User: The target is a DUF1064 domain-containing protein: MRSKFRNKKVELDGHKFDSQAEAKHYWFTLKPQVEAGEITQLELQPRIRCEINGYKICDYLADFRYIDKNTDGRNGAKGCTVIEDVKGYKTDVYRLKKKLVEALYLGSKIVEISPTQYRLMTLPEK

The starting design is an 82-residue minibinder: MIKKFRVTVEDENGKERTLEFDVDKRNLVDPERGIVLREARVDGITFFVLINLNLKRAYVRALDANGKELKYKVTKLELISE

This is the structural model for those sequences.
């Protein structure tokens, strides 16, 4: 579970991130791949709606969503939609929602990113 | 078995540097895609090198001593084995 009091908000590229770890993942890992054309359609803080038979079950709130052009989706599509969460702790509710999203969206997968790799890295000055 | 990565980076003026990293699976940022992030400090510049092991591609970010971004790009990636 993410503590609100431990996460300092960061602004980069005109976007406010909920934590240092999310901003660092964007800047060190995602942005270079976007610039190289390896991933496309990067969305920050996407809300993914889960519906069955027209009934809303839940929303899945992620940190990032993009298309990885170098990985195929489980449905055979070119380019896998990758949904990322920068997480230190996983609950049973999270695990259930992950299964639901992956069952409903066969061209997508959820990737969990550990924040620990970024702890000591410094973002650029403004 | 791959033991090291050697990455050649180039600044805006075409000046090149070579950075070398030991393979260490503990530096995986994205285990499913095989993405490793490494850091090196050389001559007051901090280089952050992102390596996609599955694609055998590398990318670089660089900051000077004041935290200001310096423009670098990767021109060569070498996988070194024993």
């Amino acid at each position: 579970m993410r503590s609100k009091f431990r996460n300092k908000k960061v602004e980069l590229d005109g976007h406010k991130f909920d934590s240092q770890a999310e901003a660092k993942h964007y800047w060190f890992t995602l942005k270079p791949q976007v610039e190289a054309g390896e991933i496309t359609q990067l969305e920050l803080q996407p809300r993914i709606r889960c519906e069955i038979n027209g009934y809303k079950i839940c929303d899945y709130l992620a940190d990032f969503r993009y298309i990885d052009k170098n990985t195929d989706g489980r449905n055979g599509a070119k380019g896998c939609t990758v949904i990322e969460d920068v997480k230190g702790y996983k609950t049973d509710v999270y695990r259930l929602k992950k299964k639901l999203v992956e069952a409903l969206y066969l061209g997508s997968k959820i990737v969990e990113i550990s924040p620990t790799q970024y702890r000591l890295m410094t973002l650029p000055e403004k | 078995m791959i033991k090291k990565f050697r990455v050649t980076v180039e600044d805006e003026n075409g000046k090149e540097r070579t950075l070398e990293f030991d393979v260490d699976k503990r530096n995986l940022v994205d285990p499913e895609r095989g993405i490793v992030l490494r850091e090196a400090r050389v001559d007051g510049i901090t280089f952050f090198v992102l390596i996609n092991l599955n694609l055998k591609r590398a990318y670089v970010r660089a900051l000077d001593a004041n935290g200001k971004e310096l423009k670098y790009k990767v021109t060569k990636l070498e996988l070194i084995s024993e």

How does it sit on the target?

Advisor: Every structure and binding outcome here is a computational prediction, with nothing measured. The binder's strands lie against a target helix and nearby loops. Binder Leu37 and Phe48 cover target Phe28 and Met121, while binder Leu50 rests on target Thr29 and Gln33. Binder Arg33, Arg57 and Arg61 form salt bridges with target Glu84, Glu38 and Glu35, respectively.

User: Is mutating the binder with Leu37Lys and Leu50Trp likely to strengthen binding?

Advisor: No, it is predicted to weaken it greatly. The leucines cover target Phe28, Tyr118, Met121, Thr29 and Gln33, and the mutant finds no reliable docking position. A charge in a greasy patch or an oversized ring could be responsible.

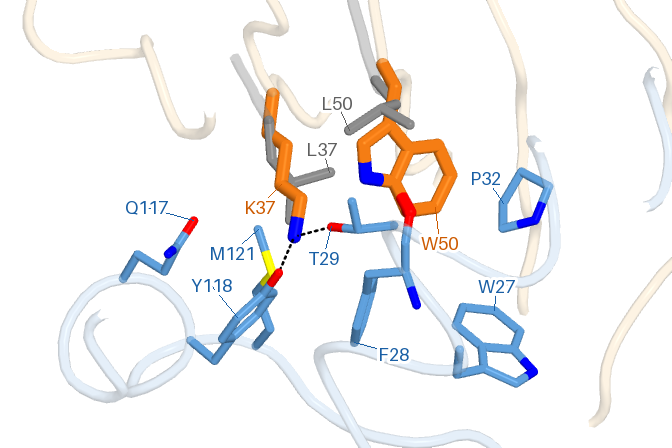
Leu37Lys and Leu50Trp near target Phe28, Thr29 and Tyr118, with old side chains gray, new ones orange and target residues blue. Dashes in these pictures mark polar contacts in a single prediction; the text follows the consensus of the predictions, so the two can differ.

User: Would you expect Leu55Thr with Asn66Asp to loosen the binder's hold?

Advisor: No, the predicted hold is about the same. Threonine touches target Asn70 as leucine does, and either residue at binder position 66 only grazes target Glu125. The starting design remains the running best.

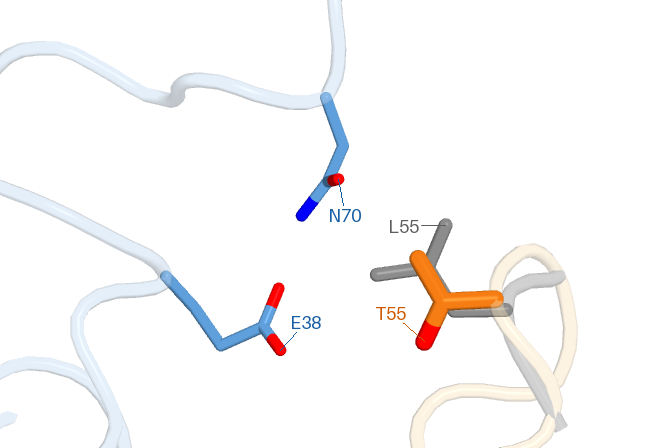
Leu55Thr beside target Glu38 and Asn70.

User: Is Leu50Gln likely to harm binding?

Advisor: Yes, it is predicted to be harmful. Glutamine keeps leucine's neighbours and adds hydrogen bonds to target Gln33 and the backbone of target Phe28 and Thr29, but binder Leu37 loses target Phe28. The new bonds may not repay the cost of pulling an amide out of water.

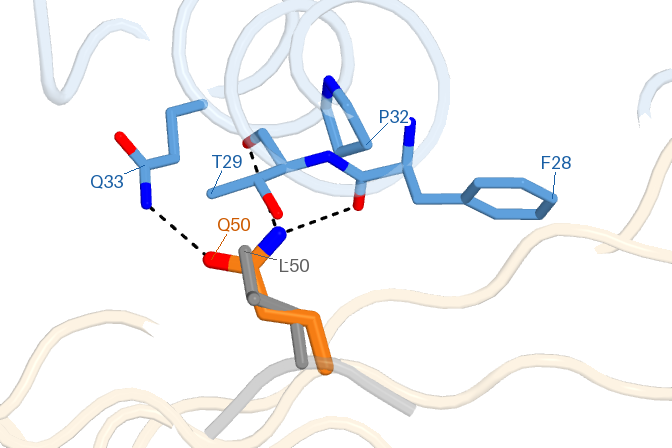
Leu50Gln among target Phe28, Thr29, Pro32 and Gln33.

User: Is Leu50Tyr with Arg61Asp an upgrade or a downgrade?

Advisor: A large predicted downgrade, with no convincing complex. Binder Arg61 normally bonds to the backbone of target Trp27 and pairs with target Glu35, which aspartate could repel. Tyrosine may also crowd the target helix, so the blame cannot be divided.

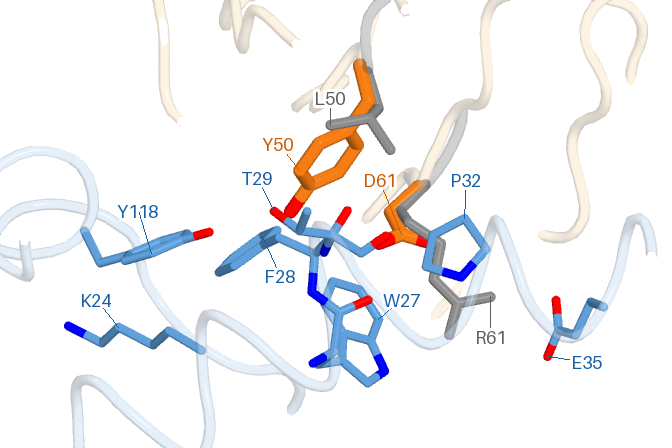
Arg61Asp and Leu50Tyr laid onto the earlier design's pose, near target Trp27, Thr29 and Glu35.

User: Is Leu55Ile likely to strengthen binding?

Advisor: Yes, the prediction improves, and this becomes the running best. Both side chains touch target Asn70, so the contacts do not explain the gain.

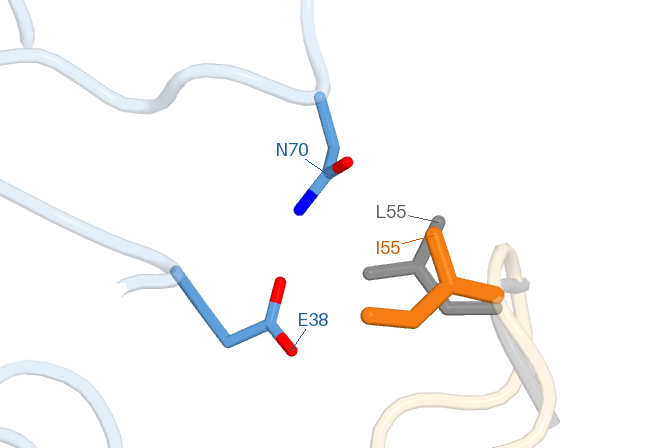
Leu55Ile beside target Glu38 and Asn70.

User: Would Phe48Met with Leu63Met loosen the hold?

Advisor: Yes, the modelled hold loosens. Binder Met48 still meets target Phe28 and Met121, while position 63, on the next binder strand, keeps target Pro124 but trades target Trp27 for Thr122. Flexible methionines may fit less snugly, though neither is tested alone.

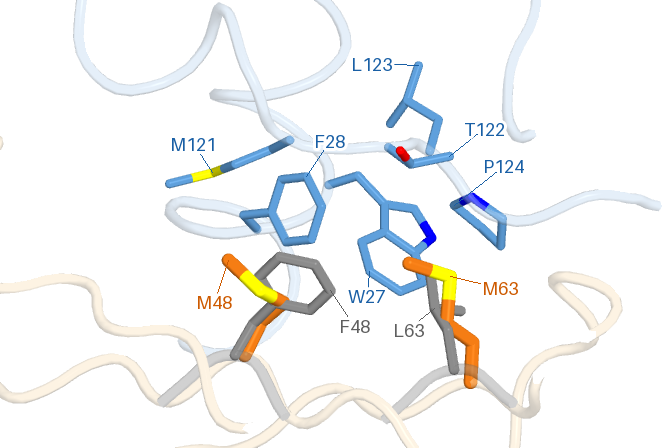
Leu63Met and Phe48Met near target Trp27, Phe28, Met121 and Pro124.

User: Is Arg33Lys with Ile35Leu likely to be harmful?

Advisor: No, it is predicted to help, and both mutations join Ile55 in the running best. The loop arginine pairs with target Asp68 and Glu84 and bonds to target Tyr66. Lysine gives up target Glu84, keeps the other bonds and adds one to target Gln33. Binder position 35 stays marginal; elsewhere, binder Arg26 gains a backbone hydrogen bond to target Gln117, and binder Leu50 leaves target Gln33. Lysine may suit this polar site better, but the credit belongs to the pair.

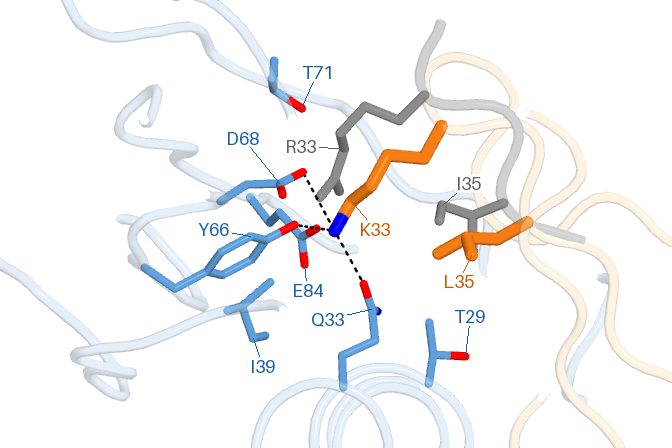
Arg33Lys and Ile35Leu near target Gln33, Tyr66, Asp68 and Glu84.

User: Is Ala40Tyr an upgrade or a downgrade?

Advisor: Neither; it is a predicted sideways move and is not kept. Neither side chain at this strand position holds contact with the target. Binder Leu28 gains a backbone hydrogen bond to target Gln117, without evident benefit.

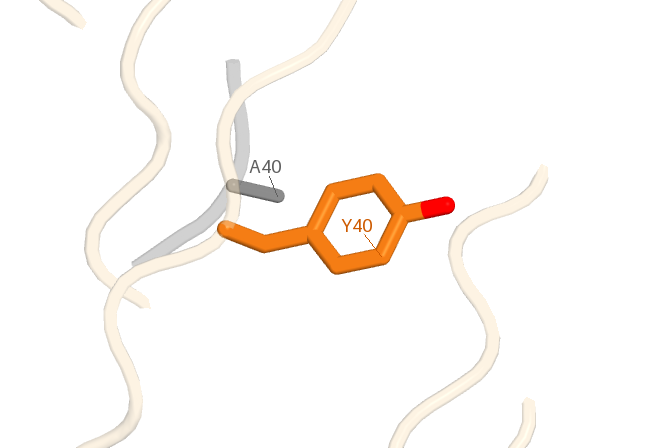
Ala40Tyr, with no target residue close enough to draw.

User: Is Lys33Tyr with Leu50Trp likely to strengthen binding?

Advisor: No, predicted binding is far weaker, and the binder has no dependable placement. Tyrosine cannot replace lysine's salt bridge to target Asp68, and tryptophan may be too large for leucine's spot on target Thr29. Either could be responsible.

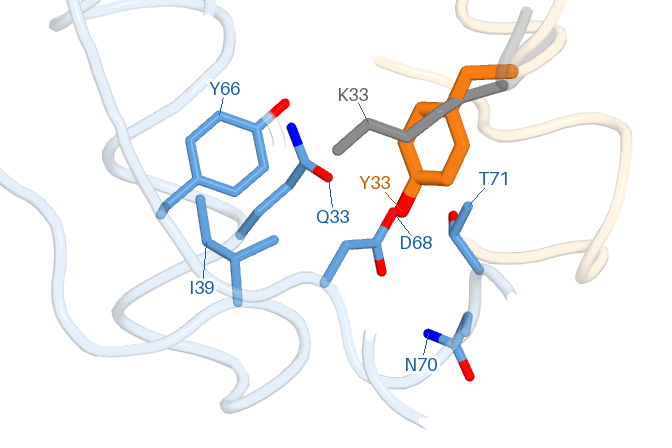
Lys33Tyr laid onto the earlier design's pose, near target Gln33, Tyr66 and Asp68.

User: Would you expect Glu32Asn to loosen the hold?

Advisor: No, the computed hold is essentially unchanged. A salt bridge from this binder loop to target Lys109 becomes a hydrogen bond, and a new contact with target Val111 may make up the difference.

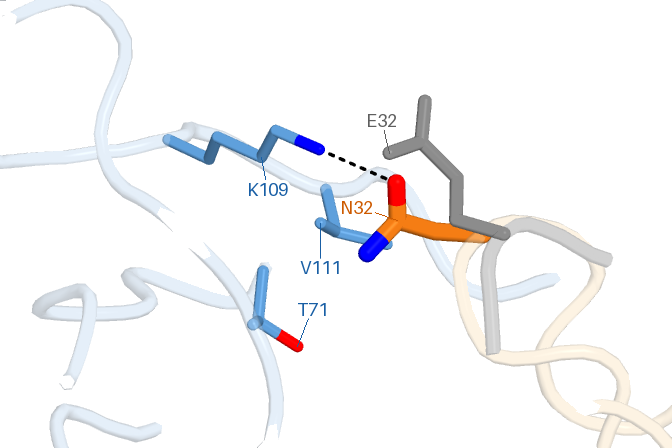
Glu32Asn near target Thr71, Lys109 and Val111.

User: Is Asn52Lys with Asn54Arg likely to be harmful?

Advisor: Yes, the prediction worsens. Neither asparagine has a lasting target contact, nor does the new loop arginine. The lysine, on a binder strand, bonds to target Gln33 and pairs with target Glu38 and Asp68. Those contacts look favorable and leave the decline unexplained.

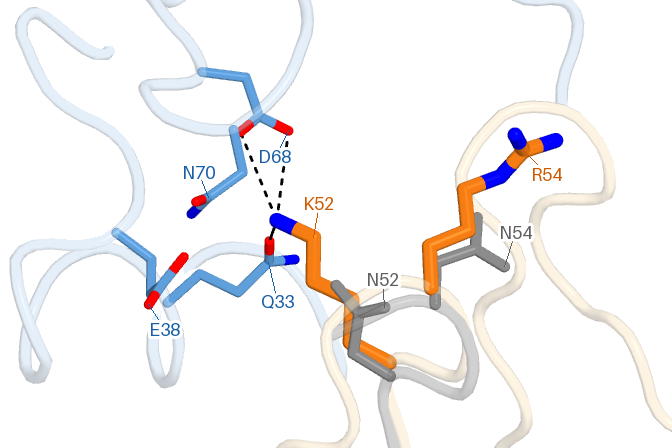
Asn52Lys and Asn54Arg near target Gln33, Glu38, Asp68 and Asn70.

User: Is Lys33Arg with Leu50Val an upgrade or a downgrade?

Advisor: A predicted downgrade. Arginine regains target Glu84 but drops the bond to target Gln33. Valine still touches target Thr29, while binder Leu37 slips off target Phe28, as it does with Leu50Gln. Binder Leu50 may help seat Leu37, though the arginine could also contribute.

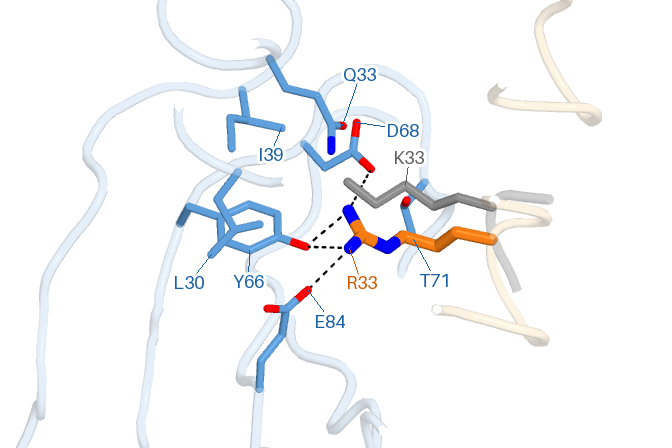
Lys33Arg near target Gln33, Tyr66, Asp68 and Glu84.

User: Is Tyr59Arg likely to strengthen binding?

Advisor: No, it is expected to weaken it. Tyrosine lies across target Pro32, Ala36 and Glu38; arginine keeps the first two and forms a salt bridge with the third. Elsewhere, contacts shift: binder Arg26 loses target Gln117, and binder Val29 trades target Tyr118 for Thr29. The flat ring may seat this strand better against the helix.

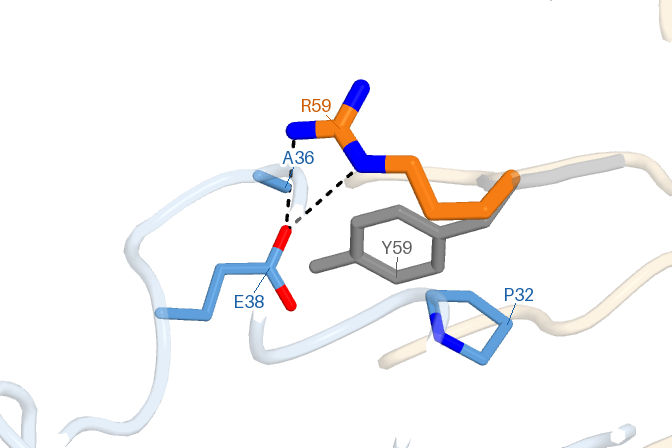
Tyr59Arg beside target Pro32, Ala36 and Glu38.

User: Would Phe48Gly loosen the hold?

Advisor: No, the predicted hold is about the same, although glycine gives up nearly all the ring's contact with target Phe28 and Met121, and binder Ile55 leaves target Asn70. New contacts may compensate: binder Glu39 meets target Met121 and bonds to the backbone of target Thr122, while binder Leu28 bonds to target Gln117. The running best keeps Phe48.

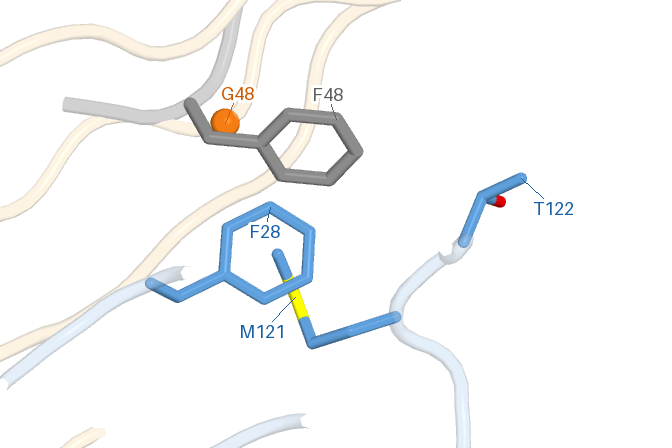
Phe48Gly near target Phe28, Met121 and Thr122.

User: Is Lys33Gly with Glu39Asp likely to harm binding?

Advisor: Yes, modelled binding suffers. Glycine loses lysine's bonds to target Gln33, Tyr66 and Asp68, and aspartate loses glutamate's faint touch on target Met121. Binder Arg26 and Val29 also let go of target Gln117 and Tyr118, respectively. The lysine may anchor this loop, though its removal is not tested alone.

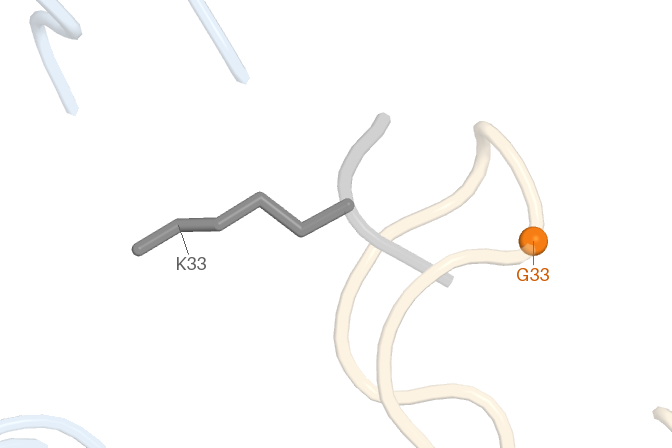
Lys33Gly, with the old binder laid onto the new pose and no target residue close enough to draw.

User: Is Lys33Glu with Phe48Arg an upgrade or a downgrade?

Advisor: A large downgrade in the prediction. Glutamate finds target Thr71 and Lys109, but puts a negative charge beside target Asp68, lysine's former partner. Arginine keeps target Phe28 and bonds to the backbone of target Thr122, but leaves target Met121. Both the repulsion and a charge on a greasy patch could hurt.

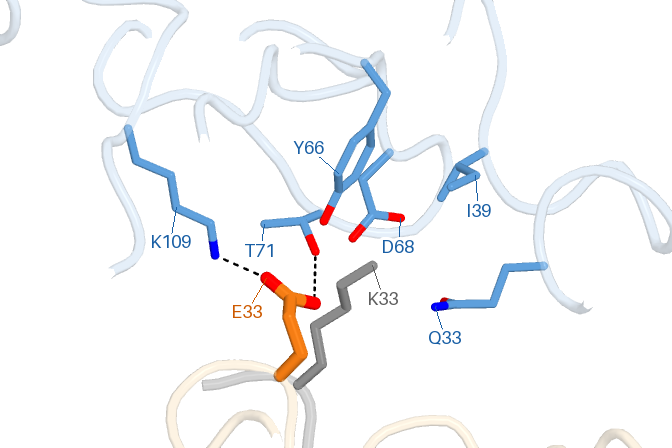
Lys33Glu near target Asp68, Thr71 and Lys109.

User: Is Arg26Asn with Asp30Tyr likely to strengthen binding?

Advisor: No, this pair of loop mutations is predicted to weaken it. Binder position 26 loses its backbone bond to target Gln117. Tyrosine removes a like charge near target Glu84 and touches target Val111 instead of Ile113. Meanwhile, binder Val29 loses target Tyr118 and binder Lys33 its bond to target Tyr66, suggesting that a disturbed loop outweighs any relief from repulsion.

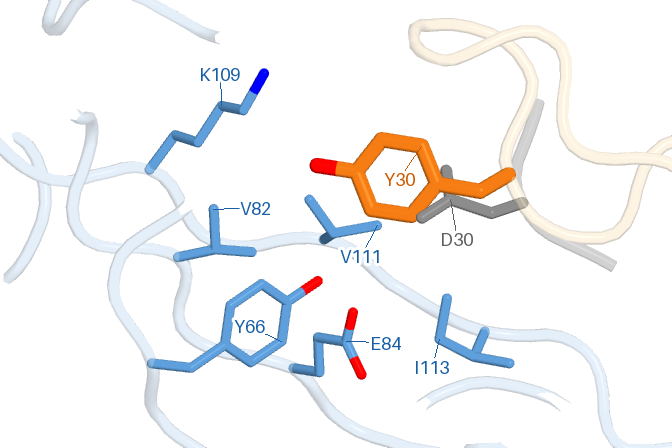
Asp30Tyr near target Glu84, Val111 and Ile113.

User: Would you expect Asn66Lys with Glu69Val to loosen the hold?

Advisor: No, the modelled hold hardly changes. Binder position 66 still only brushes target Glu125. Valine keeps glutamate's contact with target Trp27 and adds target Pro124, so these loop positions seem tolerant.

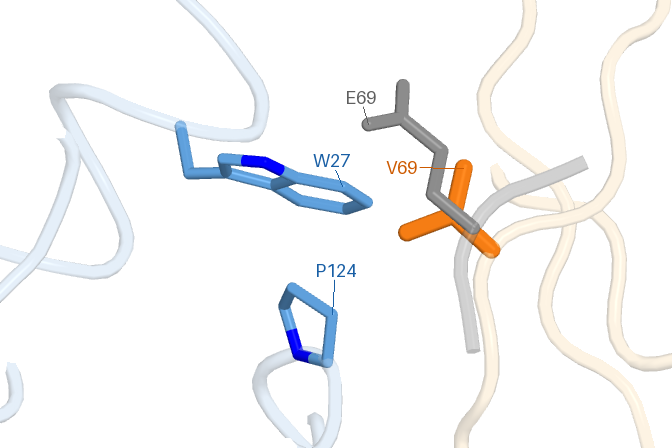
Glu69Val beside target Trp27 and Pro124.

User: Is Lys33His with Arg57Glu likely to be harmful?

Advisor: Yes, it is predicted to be very harmful, and no trustworthy complex emerges. Histidine, mostly neutral, probably replaces lysine poorly beside target Asp68. Glutamate could repel target Glu38, which the strand arginine attracts. Their effects cannot be separated.

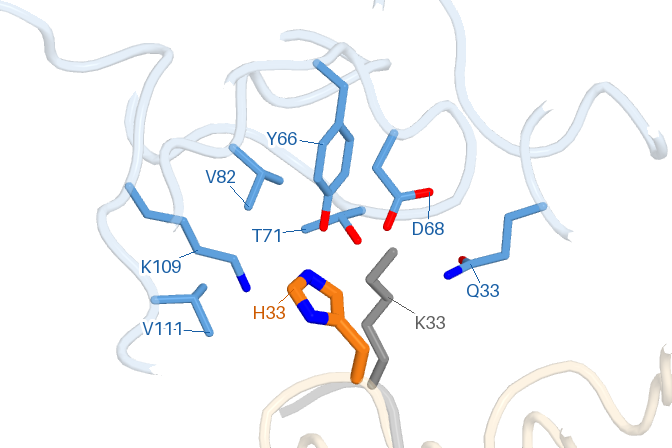
Lys33His laid onto the earlier design's pose, near target Gln33, Tyr66 and Asp68.

User: Which design is best overall?

Advisor: The one carrying Arg33Lys, Ile35Leu and Leu55Ile, which has a confidently modelled interface and is predicted to bind better than the start: MIKKFRVTVEDENGKERTLEFDVDKRNLVDPEKGLVLREARVDGITFFVLINLNIKRAYVRALDANGKELKYKVTKLELISE

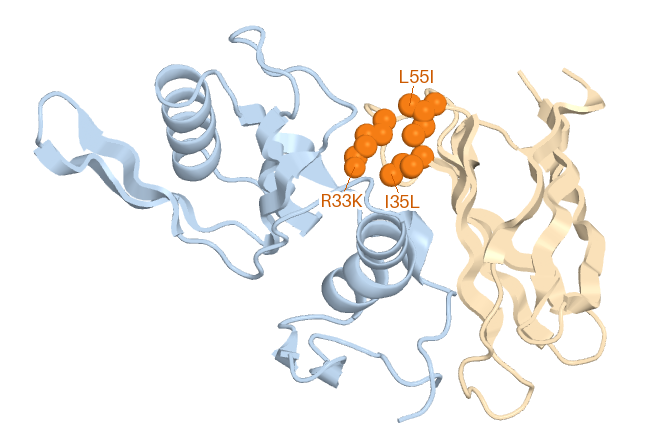
The final complex, with the target pale blue, the binder pale orange and side chains that differ from the start as orange spheres.

User: What does this target want from a binder?

Advisor: The predictions favor a nonpolar centre: binder Leu37 on target Phe28, Tyr118 and Met121, binder Leu50 on target Thr29, and the ring of binder Tyr59 over target Pro32 and Ala36. Around it, they favor positive charges, with binder Lys33, Arg57 and Arg61 facing target Asp68, Glu38 and Glu35, respectively. Isoleucine does best of the residues tried at binder position 55, whereas the ring at position 48 appears dispensable.

They discourage replacing binder Leu50 with a polar, smaller or aromatic side chain, putting charge on the greasy patch, and removing or reversing those positive charges, though much of that evidence comes from paired mutations. Extra hydrogen bonds and salt bridges do not by themselves ensure better predicted binding.